Biochemist: The target is 1-(5-phosphoribosyl)-5-[(5-phosphoribosylamino)methylideneamino] imidazole-4-carboxamide isomerase, from unclassified Elusimicrobiota: MIFIPAIDIRAGKCVMLTQGKIEKETIYSNDPVFMAKLWQAKGAKRLHVVDLDGAFRGTPQHSDCVAQIRAAYNGVIQLGGGIRDLKVVEQLIEKGIDKLILGTLMVYDPELTRKILKKHGKNIIGAIDIVKGKIAIGGWKEVTDRDAVEFVKELKGEGVQEIIVTDVTRDGTLEGPNLEDIKQIIKESGLVVYTSGGIGSMEDIKKIKALENEGLAGAIIGKALYNDAIKYEDLVALNK

The starting design is a 73-residue minibinder: MKLYTEEEIRDKFNAFIQESGLGLNKDEANQFKAELIANLRGLPSDGGLWTRDQAADAMFETMDVFMARKDAQ

Backbone model:
């Protein structure tokens, strides 16, 4: 399976580093381009990049930084945050971004989402939050009656090939019933499925690695790679 | 310069939580949003209206404190 390092961009800086380490240490600088080069050197084949300012403001805020990451990194880049119209999607594809993550738009403008998927479905990752097999939307503004498997099948029918699934049930744990919902989505959807969130240790990685037998394609890892709870080299070793 | 109501800013917070990848559960998201609104209300307003930059500042400051507290558990 593939382990995907996350780079969160805020004011042109990588914010996954602890504030104390950033203020006291210069080795893990606030430079997202340096972090992209570092992950490439460690063997990462794919990067998960989030424009946090774009996520709040509703439009990309760090297109220059993303372009610099693209120039420095040879692998697949998946980008989220403020991607909410067709023009933005097309501009980012033109800049060489491989995958664009839609979350908010899929819920609030399904017609525009279908238009985007019809033209660019191969470049789209659908990001969904689930709780007890249902879709959670709007940052927990509501939990819908929409069955997650049914929703994901609709996305596939509209041209989505890849999804990110975050199970946000009460503790955000990877154990028990939450894993069953992820397994069900893998089994029933026929999509490439990545999991995200709640990965804090190598113990969590072992649970996720067990889902590879169920068809899980990969996992996105953020904070734990930056605070040394997980070393990327140990993830590479686990795949041998 | 456009000014925003608290309800419009709540919608921006909801979109941010969904797109940021923080992976918050329901209780965490509700607590995070409560702290965001408290910090927003602590900023100078124009008749109960704020700029997008004020709301962004409140949001990111709250996120830094909230995530640091969560990580310390």
């Amino acid at each position: 399976m593939i382990f995907i390092p996350a780079i969160d961009i805020r004011a042109g800086k990588c914010v996954m580093l602890t504030q104390g380490k950033i203020e006291k240490e210069t080795i893990y600088s606030n430079d997202p381009v340096f972090m992209a080069k570092l992950w490439q050197a460690k063997g990462a084949k794919r990067l998960h990049v989030v424009d946090l300012d774009g996520a709040f403001r509703g439009t990309p805020q760090h297109s220059d930084c993303v372009a610099q990451i693209r120039a420095a990194y040879n692998g697949v880049i998946q980008l989220g945050g403020g991607i909410r119209d067709l023009k933005v999607v097309e501009q980012l594809i033109e800049k060489g971004i491989d995958k664009l993550i839609l979350g908010t738009l899929m819920v609030y403008d399904p017609e525009l989402t279908r238009k985007i998927l019809k033209k660019h479905g191969k470049n789209i990752i659908g990001a969904i939050d689930i709780v007890k097999g249902k879709i959670a939307i709007g940052g927990w503004k509501e939990v819908t009656d929409r069955d997650a498997v049914e929703f994901v099948k609709e996305l596939k029918g509209e041209g989505v090939q890849e999804i990110i699934v975050t199970d946000v049930t009460r503790d955000g744990t990877l154990e028990g019933p939450n894993l069953e919902d992820i397994k069900q989505i893998i089994k029933e959807s026929g999509l490439v499925v990545y999991t995200s969130g709640g990965i804090g240790s190598m113990e969590d990685i072992k649970k996720i690695k067990a889902l590879e037998n169920e068809g899980l394609a990969g996992a996105i890892i953020g904070k734990a790679l930056y605070n040394d709870a997980i070393k990327y080299e140990d993830l590479v070793a686990l795949n041998k | 310069m456009k000014l925003y109501t608290e309800e419009e800013i709540r919608d921006k917070f909801n979109a941010f939580i969904q797109e940021s990848g923080l992976g918050l559960n329901k209780d965490e998201a509700n607590q995070f949003k409560a702290e965001l609104i408290a910090n927003l209300r602590g900023l100078p307003s124009d008749g109960g209206l704020w700029t997008r930059d004020q709301a962004a500042d409140a949001m990111f400051e709250t996120m830094d404190v909230f995530m640091a507290r969560k990580d310390a558990q």

Where does it sit?

Structural biologist: Its first and third helices surround target Phe56, near Arg10, Arg57 and Arg84, while its first and second meet the target loop from Gly138 to Trp140. These structures and every edit's effect are computed, not measured.

Biochemist: Step one is K33S. Binder Lys33, in helix 2, hydrogen-bonds to the backbone of target Gly139. Does binding improve over our baseline, the starting design?

Structural biologist: No, predicted binding declines sharply, and the binder has no reliable placement. Serine is probably too short to reach that backbone.

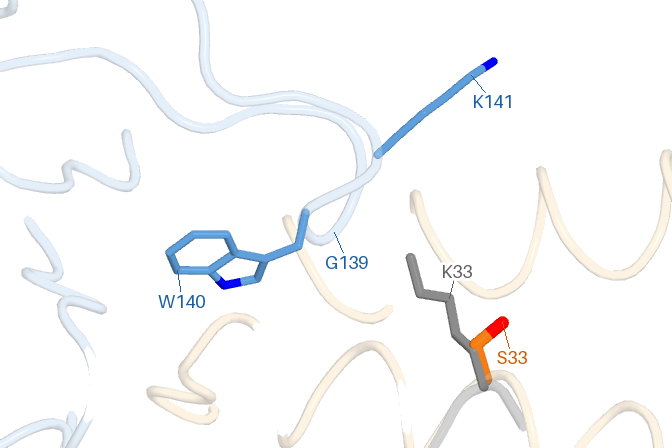
K33S laid onto the earlier design's pose, with the old side chain gray, the new one orange, and target Gly139, Trp140 and Lys141 blue. In every panel, a dashed line is a polar contact in that particular model; the discussion ignores those that don't recur across predictions.

Biochemist: Does K33D, replacing the same loop-contacting lysine, hurt or help?

Structural biologist: It hurts predicted binding. Asp33 trades the hydrogen bond for a salt bridge with target Lys141, perhaps partial compensation. Helix 1 contacts shift, and binder Glu28 approaches the like-charged target Asp171.

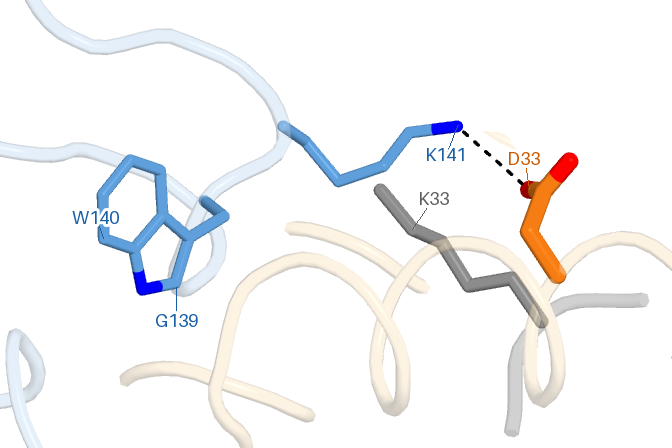
K33D beside target Gly139, Trp140 and Lys141.

Biochemist: Binder Phe60, in helix 3, rests against target Arg10, Leu52 and Asp53. Is F60I harmful or helpful?

Structural biologist: Very harmful in the prediction, which settles on no clear arrangement. Branched isoleucine may be unable to cover the surface a flat ring does.

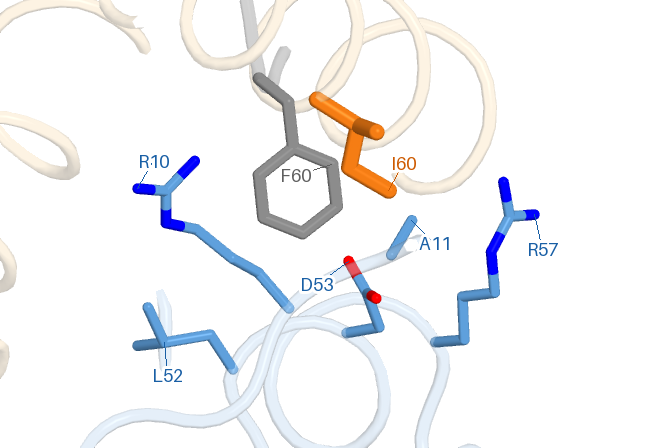
F60I with target Arg10, Leu52 and Asp53.

Biochemist: F60Y keeps a ring at that patch. Is it better, worse or the same as the baseline?

Structural biologist: Far worse, as computed. The docking is too uncertain to show why, though the added hydroxyl may be hard to accommodate.

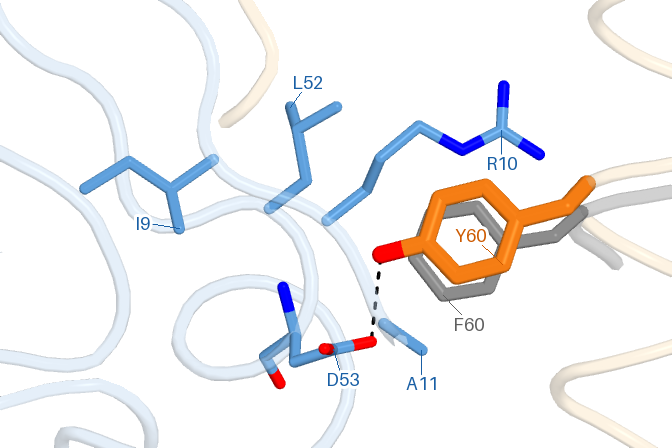
F60Y near target Ile9, Arg10, Leu52 and Asp53.

Biochemist: Binder Gln18, in helix 1, hydrogen-bonds to the backbone of target Gly138. What does Q18R do to binding?

Structural biologist: It is predicted to impair it severely, leaving no trustworthy pose. Longer, charged arginine probably fits poorly where a neutral amide meets the loop.

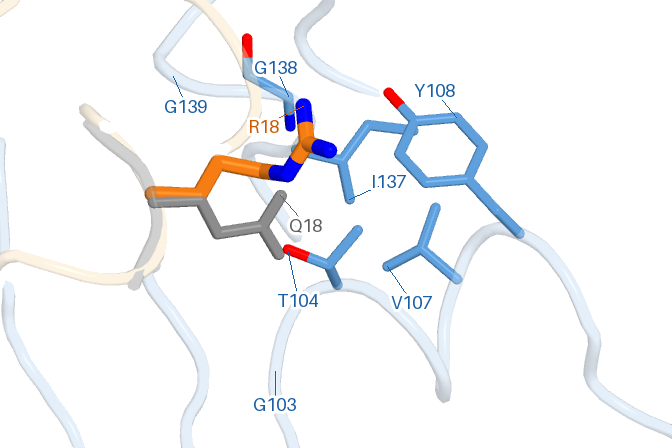
Q18R laid onto the earlier design's pose, near target Thr104, Ile137, Gly138 and Gly139.

Biochemist: Binder Asp64, in helix 3, forms a salt bridge with target Arg10. Does D64R improve binding?

Structural biologist: No, modelled binding falls steeply, and the binder's position becomes uncertain. Reversing the charge presumably turns attraction into repulsion.

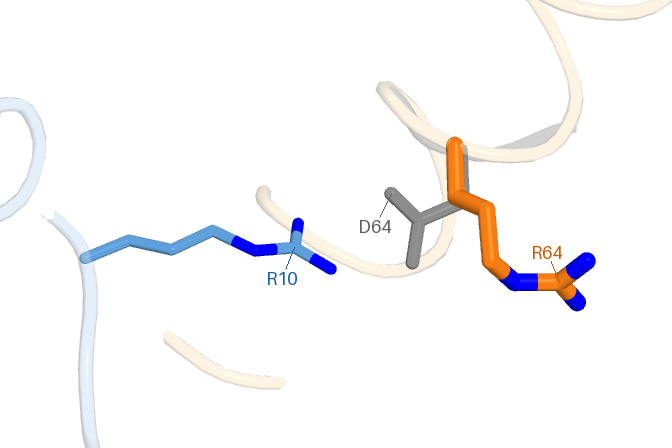
D64R with target Arg10.

Biochemist: Binder Ala56, also in helix 3, touches target Phe56. Does A56L hurt or help?

Structural biologist: It hurts in the prediction, and no dependable complex emerges. Leucine may be too bulky to let the helix lie close to the ring.

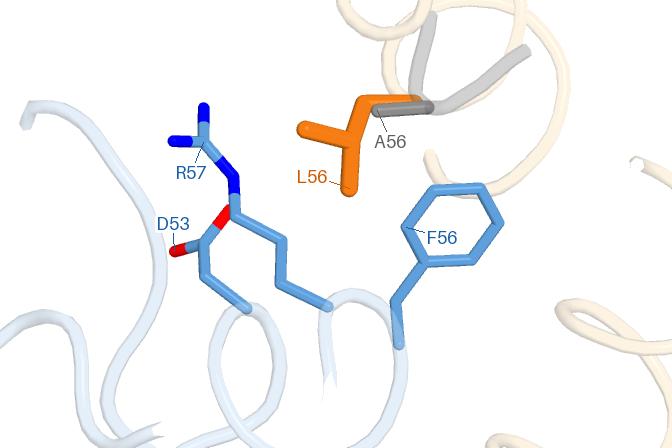
A56L beside target Asp53, Phe56 and Arg57.

Biochemist: Binder Leu36, in helix 2, makes no consistent target contact. Is L36F harmful or helpful?

Structural biologist: Very helpful to predicted binding, so it becomes the baseline. Phe36 reaches target Phe56, and that aromatic packing seems to outweigh losses elsewhere, including binder Phe13's contact with the same ring and binder Leu24's backbone hydrogen bond to target Trp140.

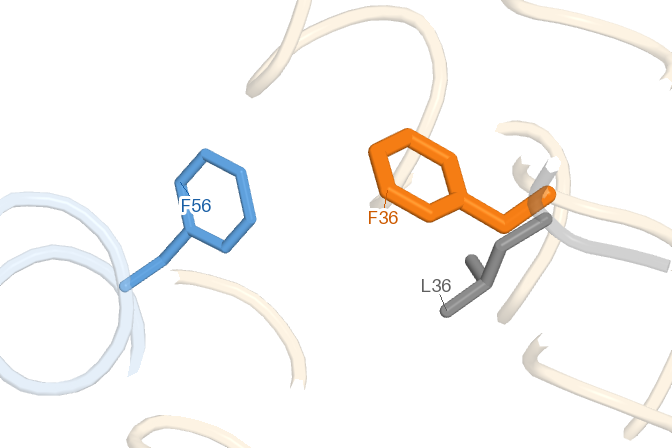
L36F with target Phe56.

Biochemist: On that baseline, F60V replaces the ring lying against target Arg10, Leu52 and Asp53. Better, worse or the same?

Structural biologist: Much worse, by the prediction, with no convincing placement. Like isoleucine, valine probably leaves too much of the patch uncovered.

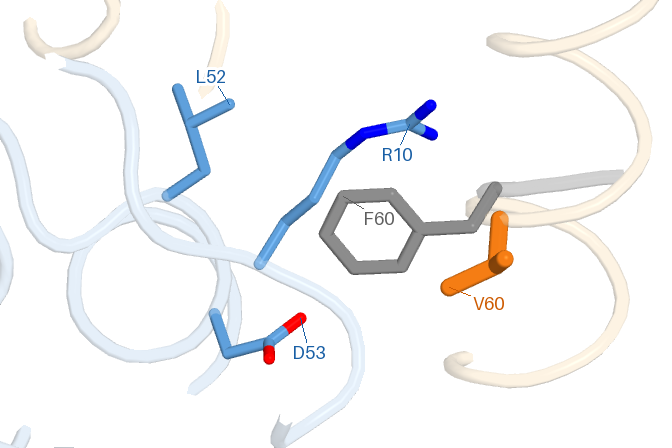
F60V near target Arg10, Leu52 and Asp53.

Biochemist: And F60M, with a long, flexible side chain at that patch?

Structural biologist: It greatly impairs computed binding. Met60 touches the same target residues, so the contacts alone don't explain it. The ring's shape and rigidity may matter.

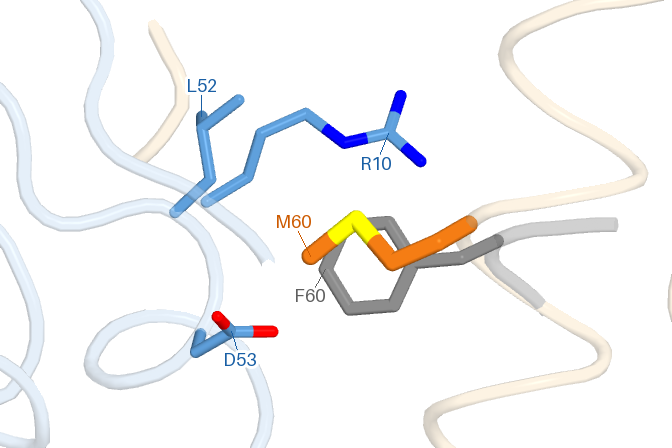
F60M against target Arg10, Leu52 and Asp53.

Biochemist: Binder Ala55, in helix 3, sits against target Phe56. Does A55L improve on the baseline?

Structural biologist: No, expected binding drops a long way. Leu55 still touches target Phe56, but binder Phe36 no longer does, suggesting that the extra bulk crowds it out.

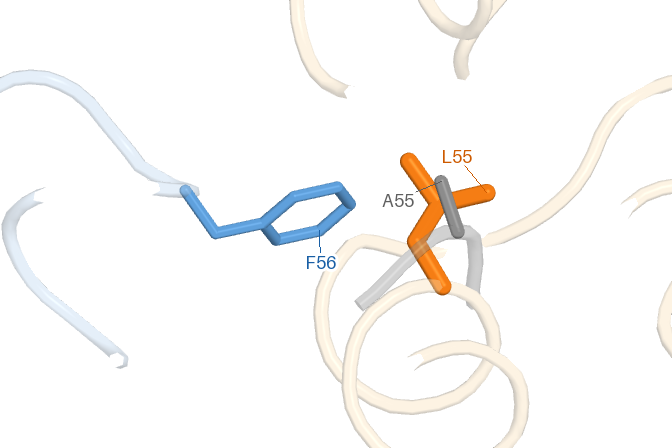
A55L beside target Phe56.

Biochemist: Binder Asp71, near the end of helix 3, makes a salt bridge with target Lys223. Does D71E hurt or help?

Structural biologist: Neither, as predicted, so the baseline keeps aspartate. Glu71 preserves the bridge and lies against the lysine, with no evident benefit from its added length.

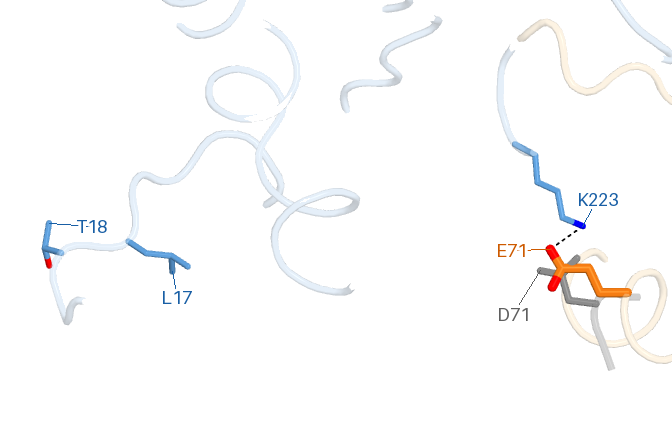
D71E with target Leu17, Thr18 and Lys223.

Biochemist: Is D71V, which removes the charge facing that lysine, harmful or helpful?

Structural biologist: Roughly neutral in the prediction, and it isn't kept. Val71 only grazes target Lys223, so the bridge probably contributes little.

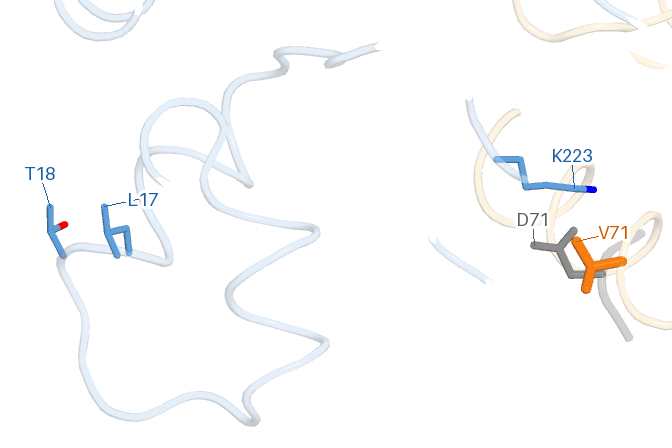
D71V with target Leu17, Thr18 and Lys223.

Biochemist: Binder Ala15, in helix 1, just brushes target Ala55, Arg84 and Thr104. Is A15E better, worse or the same?

Structural biologist: Far worse for modelled binding. Glu15 gains a salt bridge with target Arg84, and binder Gln18 gains contacts too, so these don't account for the result. Glutamate might crowd or repel binder Glu19, which already pairs with that arginine.

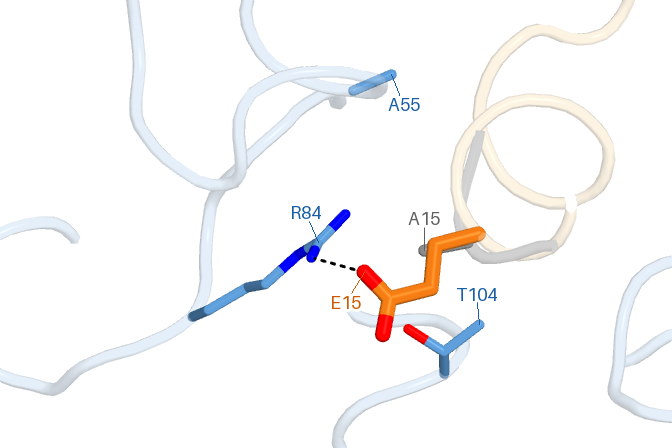
A15E among target Ala55, Arg84 and Thr104.

Biochemist: D64L replaces the binder's partner for target Arg10 with a nonpolar residue. Its effect on binding?

Structural biologist: A large predicted loss. The salt bridge is gone, and Leu64 scarcely reaches target Met16. Together with D64R, this suggests that the negative charge matters.

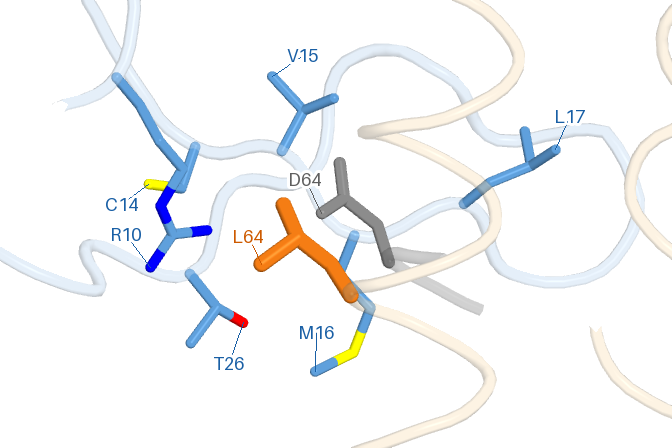
D64L near target Arg10 and Met16.

Biochemist: F60W enlarges the ring facing target Arg10, Leu52 and Asp53. Does this step improve binding?

Structural biologist: No, predicted binding declines, though less than with valine or methionine. Trp60 keeps those contacts and adds a hydrogen bond to target Asp53. The patch seems to suit phenylalanine's particular shape, since neither tryptophan nor tyrosine matches it.

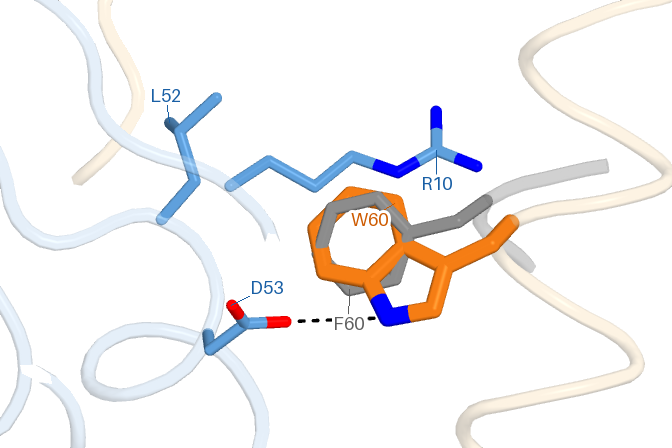
F60W against target Arg10, Leu52 and Asp53.

Biochemist: Binder Lys26, in helix 2, leans on target Trp140. Does K26I hurt or help?

Structural biologist: It helps computed binding and joins L36F in the baseline. Ile26 nestles against target Trp140 and Val168, and its backbone hydrogen-bonds to that valine's backbone. Binder Gln18 also gains a hydrogen bond to the backbone of target Gly139. A compact hydrophobic side chain probably suits this nonpolar patch better than lysine.

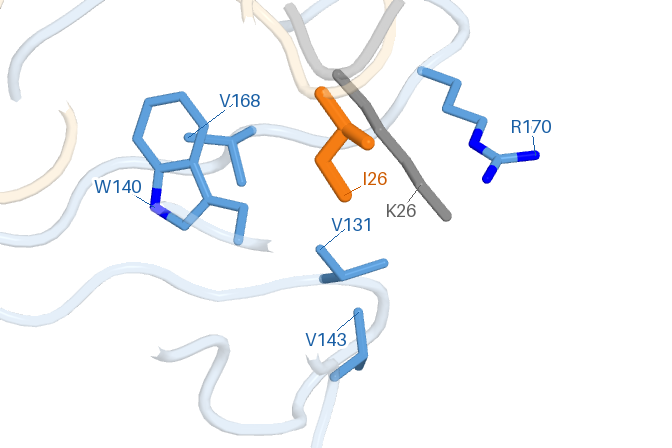
K26I with target Val131, Trp140 and Val168.

Biochemist: Binder Arg52, in helix 3, lies against target Arg57, which has the same charge. Is R52E harmful or helpful?

Structural biologist: Helpful in the prediction, and it is kept. Glu52 stays against target Arg57 and forms a salt bridge, likely replacing repulsion with attraction. New hydrogen bonds also join binder Lys12 to that arginine's backbone and binder Gln18 to target Asp129.

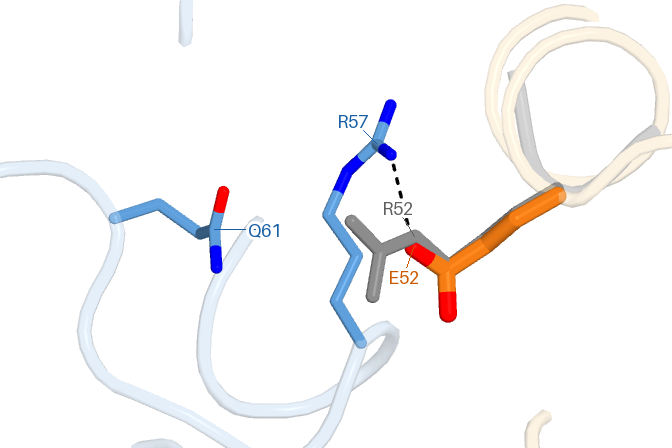
R52E beside target Arg57 and Gln61.

Biochemist: Which design is best overall?

Structural biologist: L36F/K26I/R52E, which has a confidently modelled interface and is predicted to bind far better than the start: MKLYTEEEIRDKFNAFIQESGLGLNIDEANQFKAEFIANLRGLPSDGGLWTEDQAADAMFETMDVFMARKDAQ

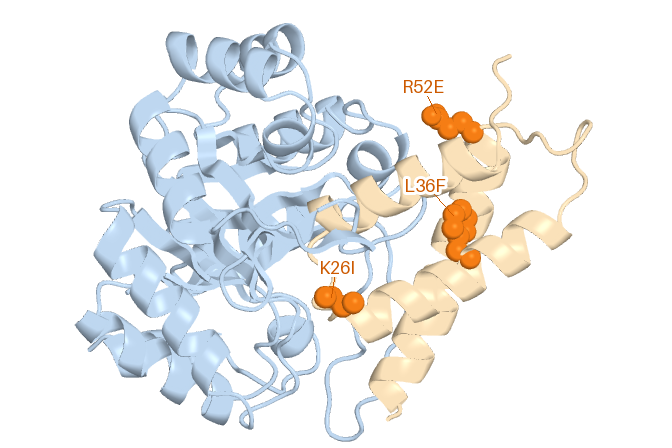
The whole final complex, with the target pale blue, the binder pale orange and the L36F/K26I/R52E side chains as orange spheres.

Biochemist: So what does this target want from a binder?

Structural biologist: The predictions favor a close fit around target Phe56, with phenylalanine at binder position 36 and small alanines at 55 and 56, where leucine does harm. Binder Phe16 and Met59 also line that site, though no edit tests them. At binder position 60, phenylalanine beats every replacement tried, and at 26, isoleucine suits target Trp140 and Val168.

Among polar residues, they favor acids at binder positions 52 and 64, facing target Arg57 and Arg10, and keeping binder Gln18 against the glycine loop. They also prefer binder Lys33 to serine or aspartate, although its starting hydrogen bond is not among the final contacts. Binder position 71 tolerates either an acid or valine.

They disfavor positive charge opposite those arginines, arginine at binder position 18 and glutamate at 15. A new salt bridge is no guarantee: A15E and K33D each make one, and both lower predicted binding.